# Reading a Ferredoxin-Type Surface, One Substitution at a Time

What should a binder do with a lone acid at the edge of a mostly greasy patch? That acid is an aspartate, and it gives this site its most distinctive feature: one negative charge beside isoleucines, leucines and phenylalanines.

The target is a 4Fe-4S ferredoxin-type domain-containing protein from Candidatus Lokiarchaeota, and the sequence shown may be one domain of it. Proteins of this type typically hold iron-sulfur clusters through cysteines.

Target sequence: MTIINVMVPFRLIKQIDDYSRIINEILKHDISFNILKFSTSSGGINLLLDVPESKIDTITTSLRKNDIYVNRKGRVLVDEDLCINCGACVSLCPTDALHFRDDDSVQFKEDKCIGCLICIDSCPRGAIEESK

Starting binder, 65 residues: SSKEEKAKRRMEEAMEKFAKAVNAANSVLKKNPDDPGAKKKYKKDVLKAFQEMVRAFREALDELS

The two are predicted to dock like this:
Amino acid sequence: MTIINVMVPFRLIKQIDDYSRIINEILKHDISFNILKFSTSSGGINLLLDVPESKIDTITTSLRKNDIYVNRKGRVLVDEDLCINCGACVSLCPTDALHFRDDDSVQFKEDKCIGCLICIDSCPRGAIEESK
Amino acid sequence: SSKEEKAKRRMEEAMEKFAKAVNAANSVLKKNPDDPGAKKKYKKDVLKAFQEMVRAFREALDELS
Repeated sequence: MTIINVMVPFRLIKQIDDYSRIINEILKHDISFNILKFSTSSGGINLLLDVPESKIDTITTSLRKNDIYVNRKGRVLVDEDLCINCGACVSLCPTDALHFRDDDSVQFKEDKCIGCLICIDSCPRGAIEESK
Repeated sequence: SSKEEKAKRRMEEAMEKFAKAVNAANSVLKKNPDDPGAKKKYKKDVLKAFQEMVRAFREALDELS
């Protein structure tokens, strides 16, 4: 079993008339899973799923085919020496993986990142890079 | 803020109900993981729970507009 991050955009929730097709596409592959954590964010609904390791590629492909964001780990690195904590990236992050700490510094939580890379070009200092 | 926070909580409550239903269905399936009837029941239960969650989400989101 391993953990994946999933974000279902609010636009998708409003636009699809038959959500049964999405879940049935996943279920037809005999994937059993657990939902470990969930929340809402600015861009949609976030899920932390526990899935069989042998099924990761299958579930990822099925979810992405239906315009659902999926990542196993974070896809960006934040250079704290370049970061000025302006929050431009926080405003754009759909999962709140980039957010403000209590002291107003920017924090990156890898386990919430879906790898959309929208934040990279937002940084006026170039502090955010795609991770290897 | 109050309207948006209320809708967010309603969606999170619907997700909690869905997560509990999925995790319960998975627990039952794991008792007989290779049984085709158990697999079929798992898929049916998850699908039903998903449909209920989606309905609740759409209702909560419609209240924001």

Structures and outcomes here are all computed, not measured; any effect on binding is a model's forecast.

The acid is the target's Asp30. In the starting design, Lys43 on the binder's second helix forms a salt bridge with it and also covers the target's Leu27. Nearby, the binder's Tyr42 hydrogen-bonds to the backbone of the target's Phe33. The first helix lays Met15, Phe18, Ala19 and Val22 against the target's Phe33, Ile35, Phe38 and Ile45. The second helix places Val46, Phe50, Phe57 and Leu61 over the target's helical residues, among them Phe10, Ile13, Tyr19 and Ile23. Each variant below is compared with the parent, the best design so far.

## Met11 to Tyr, Lys43 to Phe

What happens when both helices gain an aromatic ring? In the parent, Met11 on helix 1 rests on the target's Phe10, while Lys43 on helix 2 covers Leu27 and pairs with Asp30.

Prediction: the pair of substitutions is predicted to be deleterious, and the parent stays. The model finds no dependable placement for this variant, so its new contacts cannot be read. A likely reason is charge: phenylalanine cannot form a salt bridge with Asp30.

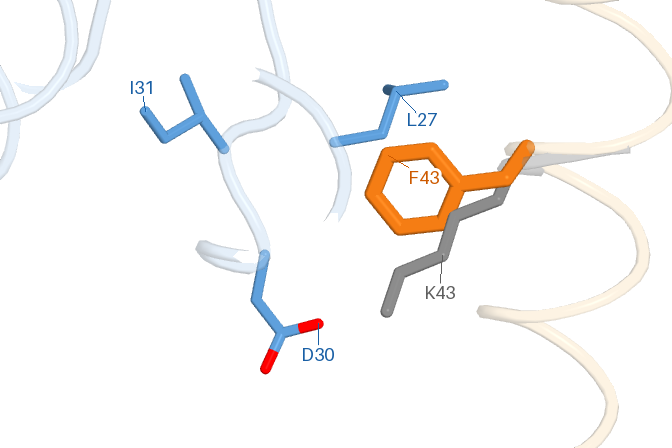
Lys43 to Phe, with the old side chain gray, the new one orange and the target's Leu27, Asp30 and Ile31 blue; the variant is laid onto the earlier design's pose. Dashes in these pictures mark polar contacts in a single prediction; the text counts only contacts that most of the models share.

## Tyr42 to Ala, Lys43 to Trp

Can a larger ring at 43 work if its neighbor shrinks? Tyr42 touches the target's Ser32 and hydrogen-bonds to the backbone of Phe33; Lys43 still holds Leu27 and Asp30.

Prediction: this variant is predicted to weaken binding, so the parent is kept. Again the modelled pose is too uncertain to show what replaces the old contacts. Tryptophan, like phenylalanine, lacks the positive charge that suits Asp30, which probably contributes.

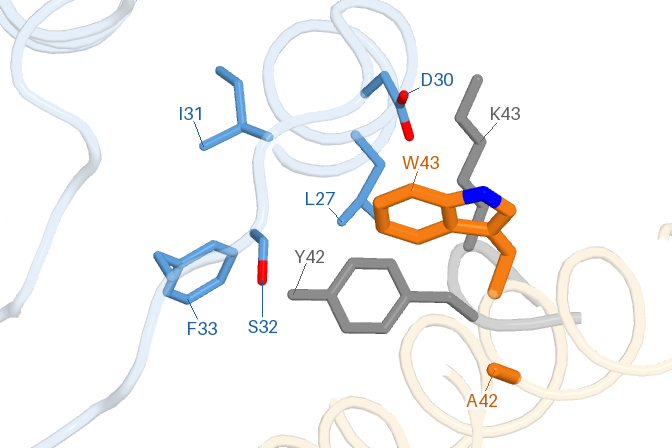
Lys43 to Trp and Tyr42 to Ala, near the target's Leu27, Asp30, Ser32 and Phe33.

## Asn26 to Met, Val54 to Thr

Should the end of helix 1 stay polar? Asn26 there hydrogen-bonds to the target's Asn34. On helix 2, Val54 sits against the target's Tyr19.

Prediction: together the substitutions are predicted to be beneficial, and both are carried into the new parent. Met26 now lies against Ser32 and Asn34, while Thr54 shifts its contact from Tyr19 to Ile16. Methionine's longer nonpolar chain may repay the lost hydrogen bond, though the two changes are not separated.

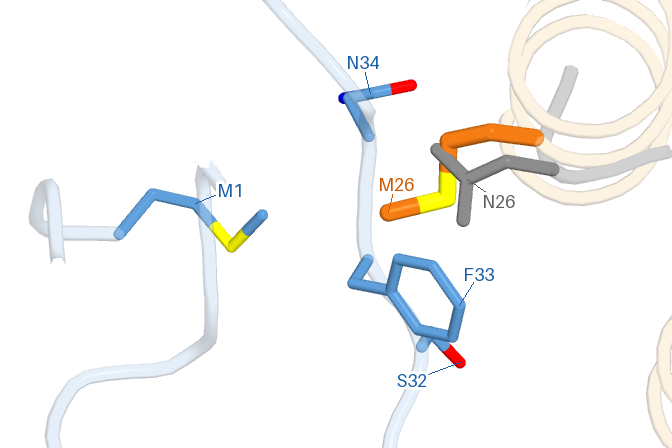
Asn26 to Met, beside the target's Met1, Ser32, Phe33 and Asn34.

## Met15 to Trp, Phe50 to Tyr

Is there room for a bulkier ring mid-helix, and for a hydroxyl across from it? Met15 on helix 1 covers the target's Phe38 and Leu47. Phe50 on helix 2 meets Tyr19, Ser20 and Ile23.

Prediction: binding is predicted to weaken greatly, and neither substitution is kept. No trustworthy pose emerges to reveal new contacts. Tryptophan's size may be too much for the space Met15 fills, but the tyrosine could share the blame.

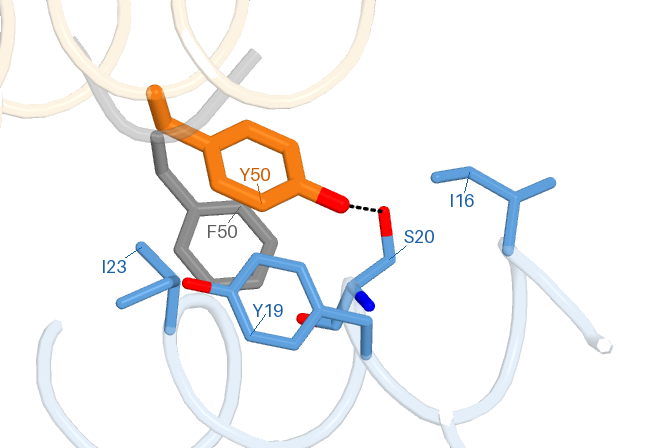
Phe50 to Tyr, near the target's Ile16, Tyr19, Ser20 and Ile23.

## Leu47 to Gln, Arg58 to Pro

Could an amide do better than a greasy side chain beside the target's Asn24? Leu47, on helix 2, makes only slight contact with Ile23, Asn24 and Leu27. Further along that helix, Arg58 lies on Ile16.

Prediction: the variant is predicted to be deleterious, and the parent stands. Gln47 does gain a hydrogen bond to Asn24 and touches Leu27; Pro58 moves to Tyr19, and Thr54 loses Ile16. Proline generally disfavors the interior of a helix, a plausible cost that the new hydrogen bond does not cover.

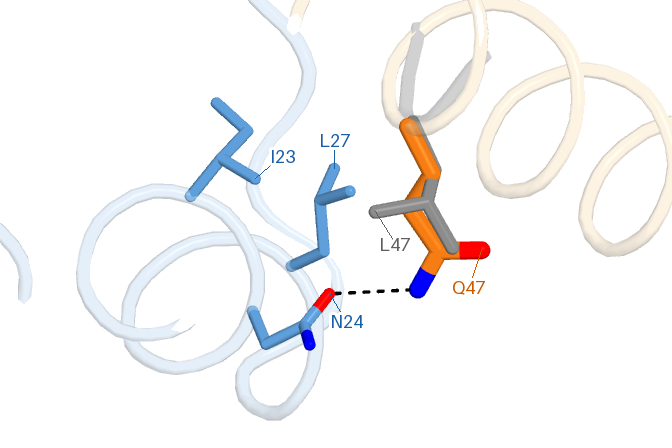
Leu47 to Gln, beside the target's Ile23, Asn24 and Leu27.

## Thr54 to Met, Phe57 to Ile

What if one side chain on helix 2 grows while another gives up its ring? Thr54 touches the target's Ile16, and Phe57 covers Ile13 and Ile45.

Prediction: this pair is predicted to strengthen binding by a large margin, and both substitutions join the parent. Met54 reaches Ile13 and Tyr19, while Ile57 keeps both of its predecessor's contacts. A long nonpolar chain suits those neighbors better than a short polar one, probably, but the share owed to each substitution is unknown.

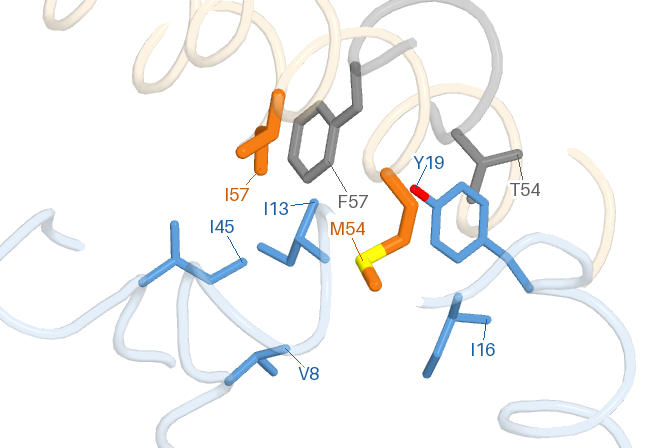
Phe57 to Ile and Thr54 to Met, around the target's Ile13, Ile16, Tyr19 and Ile45.

## Met15 to Arg, Tyr42 to Phe

Would a positive charge be welcome in the middle of helix 1? Met15 now covers the target's Phe38, Ser39 and Ile45. Tyr42 keeps Ser32 and its hydrogen bond to the Phe33 backbone.

Prediction: the change is predicted to be strongly deleterious; the parent is unchanged. The model offers no reliable arrangement of the new side chains. Arginine's charge is a poor match for Phe38 and Ile45, and phenylalanine lacks the hydroxyl of Tyr42; either could matter.

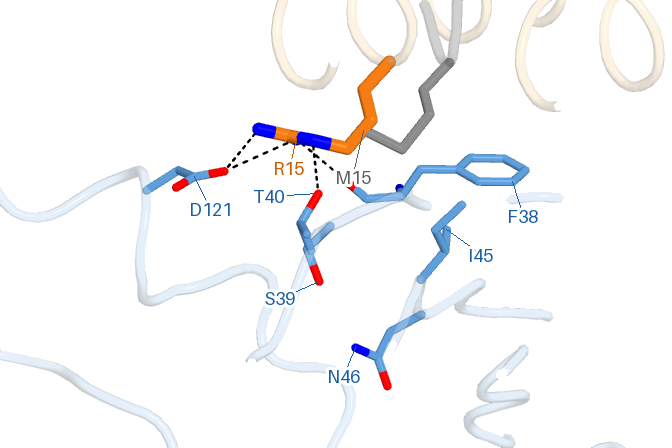
Met15 to Arg, near the target's Phe38, Ser39, Thr40 and Ile45.

## Met15 to Arg, Phe50 to Leu

Does the arginine fare differently with another partner? Met15 has the same three target neighbors, and Phe50 rests on Tyr19, Ile22 and Ile23.

Prediction: a large loss of binding is predicted, leaving the parent in place. New contacts remain unreadable, as the pose is not settled. The charge at 15 is again a likely burden, though leucine also gives up an aromatic ring beside Tyr19.

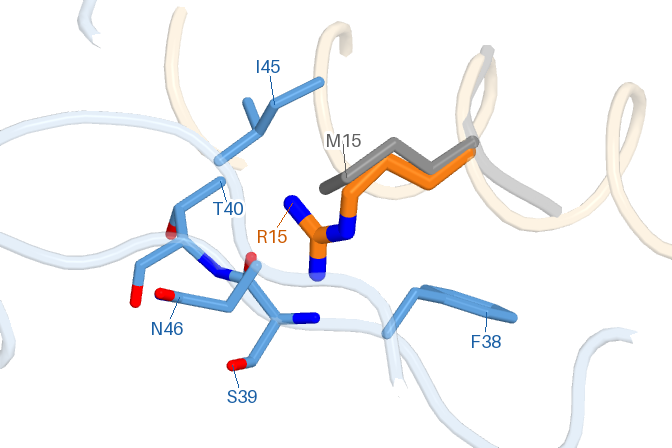
Met15 to Arg, laid onto the earlier design's pose, with the target's Phe38, Ser39, Thr40 and Ile45.

## Met26 to Phe, Ile57 to Leu

Can a ring improve on methionine at 26? Met26 touches the target's Ser32 and Asn34; Ile57 touches Ile13 and Ile45.

Prediction: the two substitutions are predicted to be neutral, and the parent is retained. Phe26 adds contacts with Met1 and Phe33, and Leu57 keeps both isoleucines. Elsewhere Asn23 loses Asn34, Phe50 loses Ile22 and Arg55 loses Tyr19, so gains and losses may simply offset.

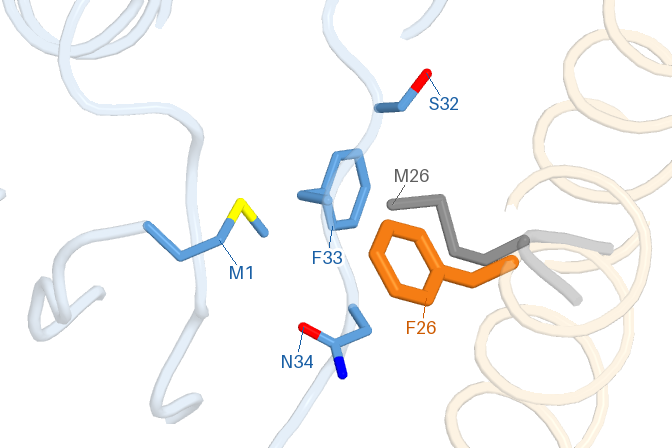
Met26 to Phe, beside the target's Met1, Ser32, Phe33 and Asn34.

## Met15 to Arg, Met26 to Ser

What do two polar replacements do to helix 1? Met15 lies over the target's Phe38, Ser39 and Ile45, and Met26 over Ser32 and Asn34.

Prediction: this variant is predicted to be severely deleterious, and the parent remains. Its interface cannot be modelled with confidence. Both substitutions remove nonpolar surface, a probable cost. Arginine at 15 has now failed beside three different partners, which makes it the leading suspect without proving it.

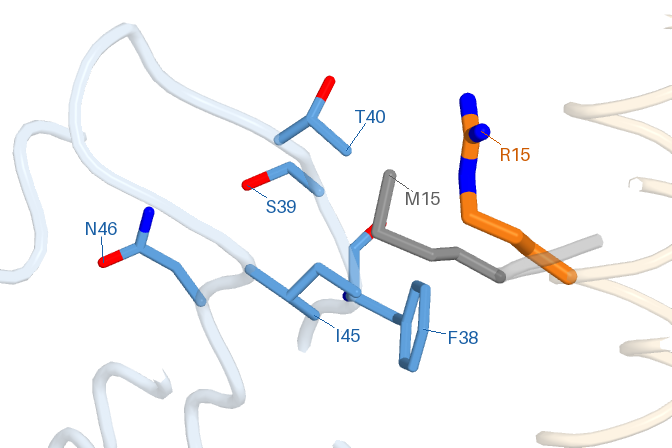
Met15 to Arg, with the target's Phe38, Ser39, Thr40 and Ile45.

## Leu29 to Phe, Gln51 to Leu

Is there profit in greasier side chains toward the rim? Leu29 on helix 1 makes faint contact with the target's Ser32, and Gln51 on helix 2 rests on Ser20.

Prediction: no real change is predicted, so these substitutions are not adopted. Phe29 sits more firmly on Ser32, and Leu51 adds Tyr19 to Ser20. Leu47 loses Ile23 and Arg55 loses Tyr19, which may cancel the benefit.

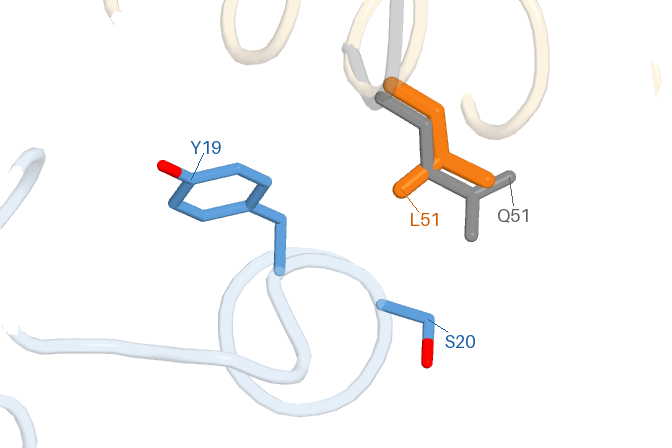
Gln51 to Leu, near the target's Tyr19 and Ser20.

## Phe18 to Tyr, Val46 to Ile

How much does one hydroxyl, or one extra carbon, matter in the core? Phe18 on helix 1 meets the target's Ile35; Val46 on helix 2 meets Ile23 and Leu27.

Prediction: binding is predicted to fall sharply, and the parent holds. Where the new side chains settle is unclear. Tyrosine places a polar hydroxyl near nonpolar Ile35, one possible cause, but Ile46 is not excluded.

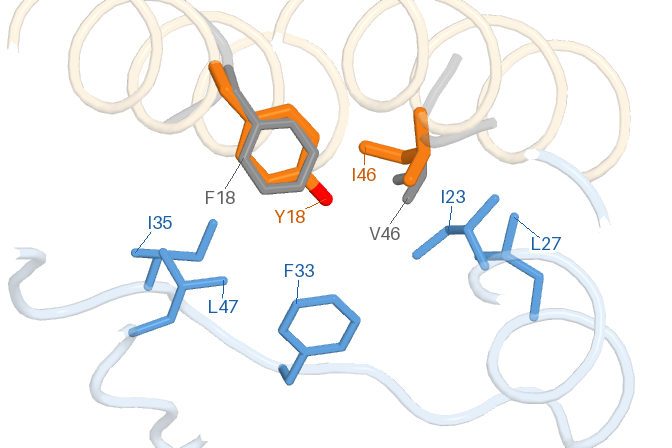
Val46 to Ile and Phe18 to Tyr, around the target's Ile23, Leu27, Phe33 and Ile35.

## Glu12 to Asp, Tyr42 to Ile

Can a shorter acid and a ringless side chain serve here? Glu12 on helix 1 only grazes the target's Phe38 and Thr40. Tyr42 touches Ser32 and hydrogen-bonds to the Phe33 backbone.

Prediction: the variant is predicted to be deleterious and is set aside. Asp12 gains a hydrogen bond to Thr40, but Ile42 has no lasting contact with the target. Isoleucine's side chain cannot hydrogen-bond, so losing that link is the likelier cost.

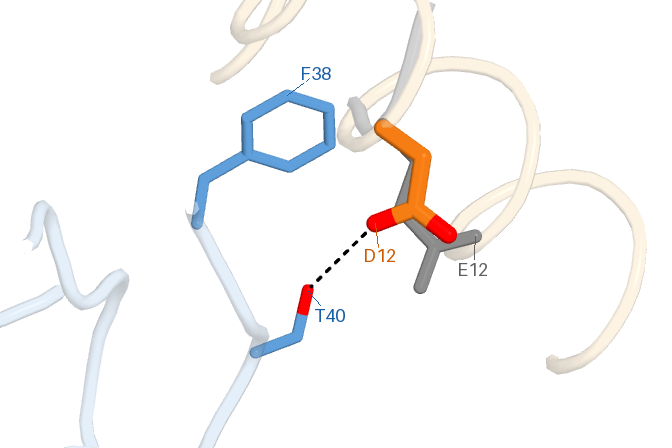
Glu12 to Asp, beside the target's Phe38 and Thr40.

## Ala19 to Leu, Asn23 to Leu

Does helix 1 want more grease? Ala19 sits on the target's Ile35 and Phe38, while Asn23 touches Asn34 and hydrogen-bonds to the backbone of Ile35.

Prediction: these substitutions are predicted to weaken binding greatly, and the parent goes on. Leu19 keeps its contacts, yet Leu23 holds none steadily; Val22, Met26 and Tyr42 each lose one too. Leucine cannot replace asparagine's hydrogen bond, which probably hurts, though extra bulk at 19 may add to the harm.

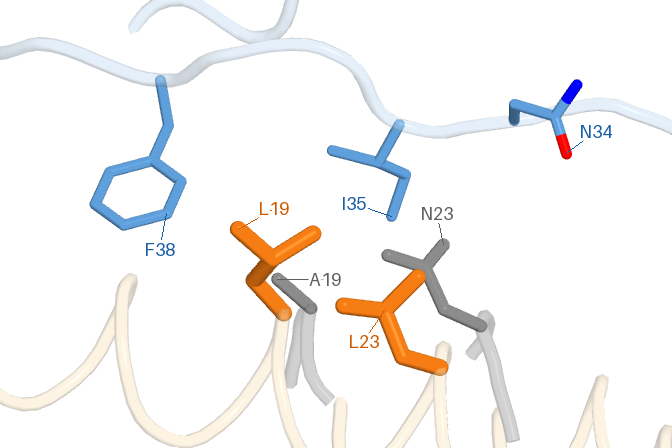
Ala19 to Leu and Asn23 to Leu, near the target's Asn34, Ile35 and Phe38.

## Arg55 to Tyr, Asp62 to Gln

What do two charges on helix 2 contribute? Arg55 lies on the target's Tyr19, and Asp62 is only marginally in contact with Lys14.

Prediction: the outcome is predicted to be neutral, and the parent keeps both charges. Tyr55 still meets Tyr19, while Gln62 has no stable contact. Asp62's link to Lys14 was perhaps too weak for its charge to count.

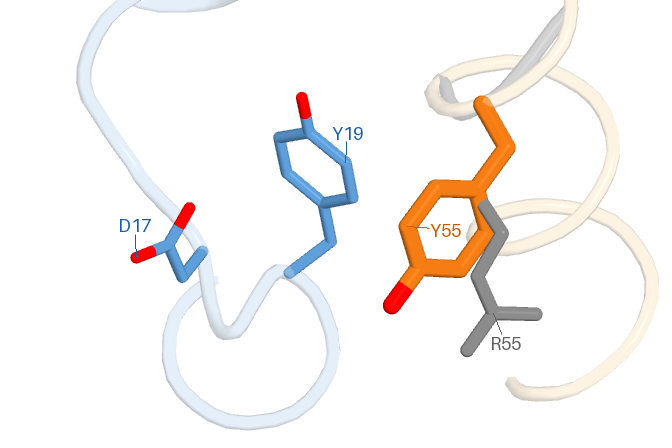
Arg55 to Tyr, beside the target's Asp17 and Tyr19.

## Asn23 to Val, Val46 to Ile

Could a smaller nonpolar residue succeed at 23? Asn23 has its contact with the target's Asn34 and its hydrogen bond to the Ile35 backbone; Val46 covers Ile23 and Leu27.

Prediction: the variant is predicted to be deleterious, so nothing is carried forward. Val23 loses its steady contacts, Ile46 keeps both of its own, and Tyr42 loses Ser32 and the Phe33 backbone. Valine's inability to hydrogen-bond through its side chain is a reasonable explanation.

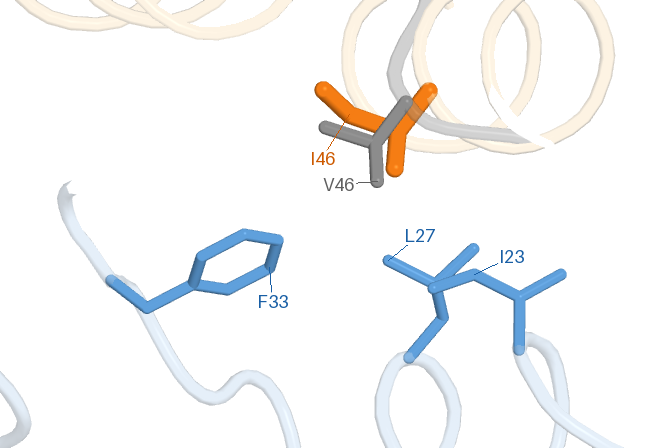
Val46 to Ile, with the target's Ile23, Leu27 and Phe33.

## Leu47 to Tyr, Met53 to Tyr

Would two tyrosines enrich helix 2? Leu47 rests on the target's Ser20 and Ile23, and Met53 on Ile45.

Prediction: a large drop in binding is predicted, and the parent is kept. Tyr47 retains its contacts and adds Asn24; Tyr53 hardly reaches Ile45, and Arg55 loses Tyr19. These modest shifts do not account for so large a loss.

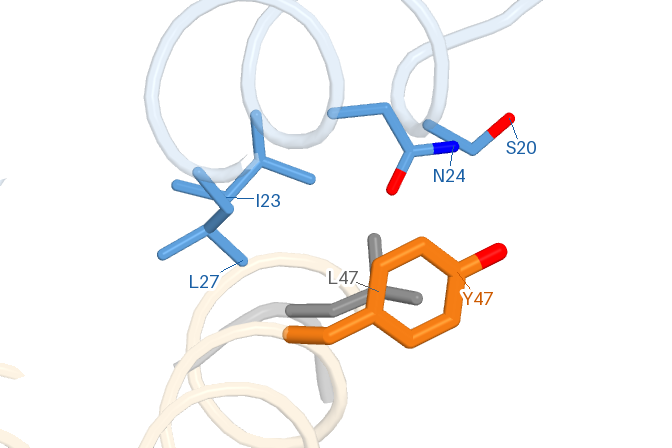
Leu47 to Tyr, near the target's Ser20, Ile23, Asn24 and Leu27.

## Gln51 to Ala, Met54 to Gln

Can position 54 be polar if it finds a hydrogen bond? Gln51 touches the target's Ser20, and Met54 covers Ile13 and Tyr19.

Prediction: the pair is predicted to be highly deleterious, and the parent survives. Gln54 hydrogen-bonds to the Ile16 backbone and keeps Tyr19 but loses Ile13; Ala51 has no steady contact. The polar amide is probably a poorer match for Ile13 than methionine, though Ala51 may contribute.

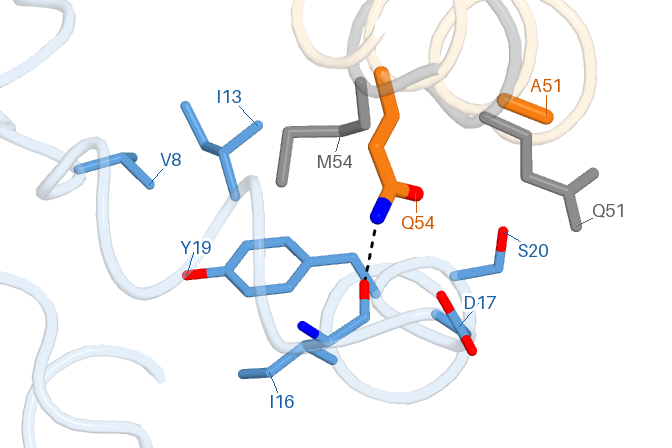
Met54 to Gln and Gln51 to Ala, around the target's Ile13, Ile16, Tyr19 and Ser20.

## The design that emerges

The overall best is the parent carrying Asn26 to Met, Val54 to Met (by way of threonine) and Phe57 to Ile. It is predicted to bind far better than the starting design, with a confidently modelled interface.

Final binder: SSKEEKAKRRMEEAMEKFAKAVNAAMSVLKKNPDDPGAKKKYKKDVLKAFQEMMRAIREALDELS

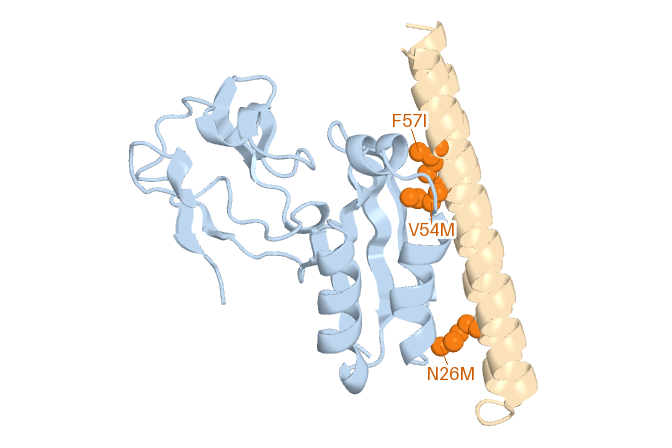
The whole final complex, with the target pale blue, the binder pale orange and the side chains that differ from the start as orange spheres.

## What this target wants from a binder

The predictions favor a nonpolar first helix with a few well-placed polar groups. Position 15 carries much of it: methionine suits the target's Phe38 and Ile45, while every variant with arginine or tryptophan there fares far worse, always alongside a second change. Position 18 seems to prefer phenylalanine over tyrosine, with the same caution. Position 23 favors asparagine, whose side chain bonds to the Ile35 backbone; leucine and valine both lose that link. At 26, methionine or phenylalanine appears serviceable.

On the second helix, keep a tyrosine at 42 for the Phe33 backbone and a lysine at 43 for Asp30; no replacement tried at either place helps. Position 54 favors a long nonpolar side chain over Ile13 and Tyr19, and 57 accepts isoleucine or leucine against Ile13 and Ile45. Leucine at 47 outperforms glutamine and tyrosine in the combinations tried. Positions 29, 51 and 55 tolerate some change, so they offer little leverage.

What to avoid, then, is charge over the greasy center, uncharged rings opposite Asp30, and the assumption that a new hydrogen bond must pay: Gln47, Asp12 and Gln54 each gain one in variants that are predicted to lose. Since substitutions came in pairs, single changes would be the best test of these lessons.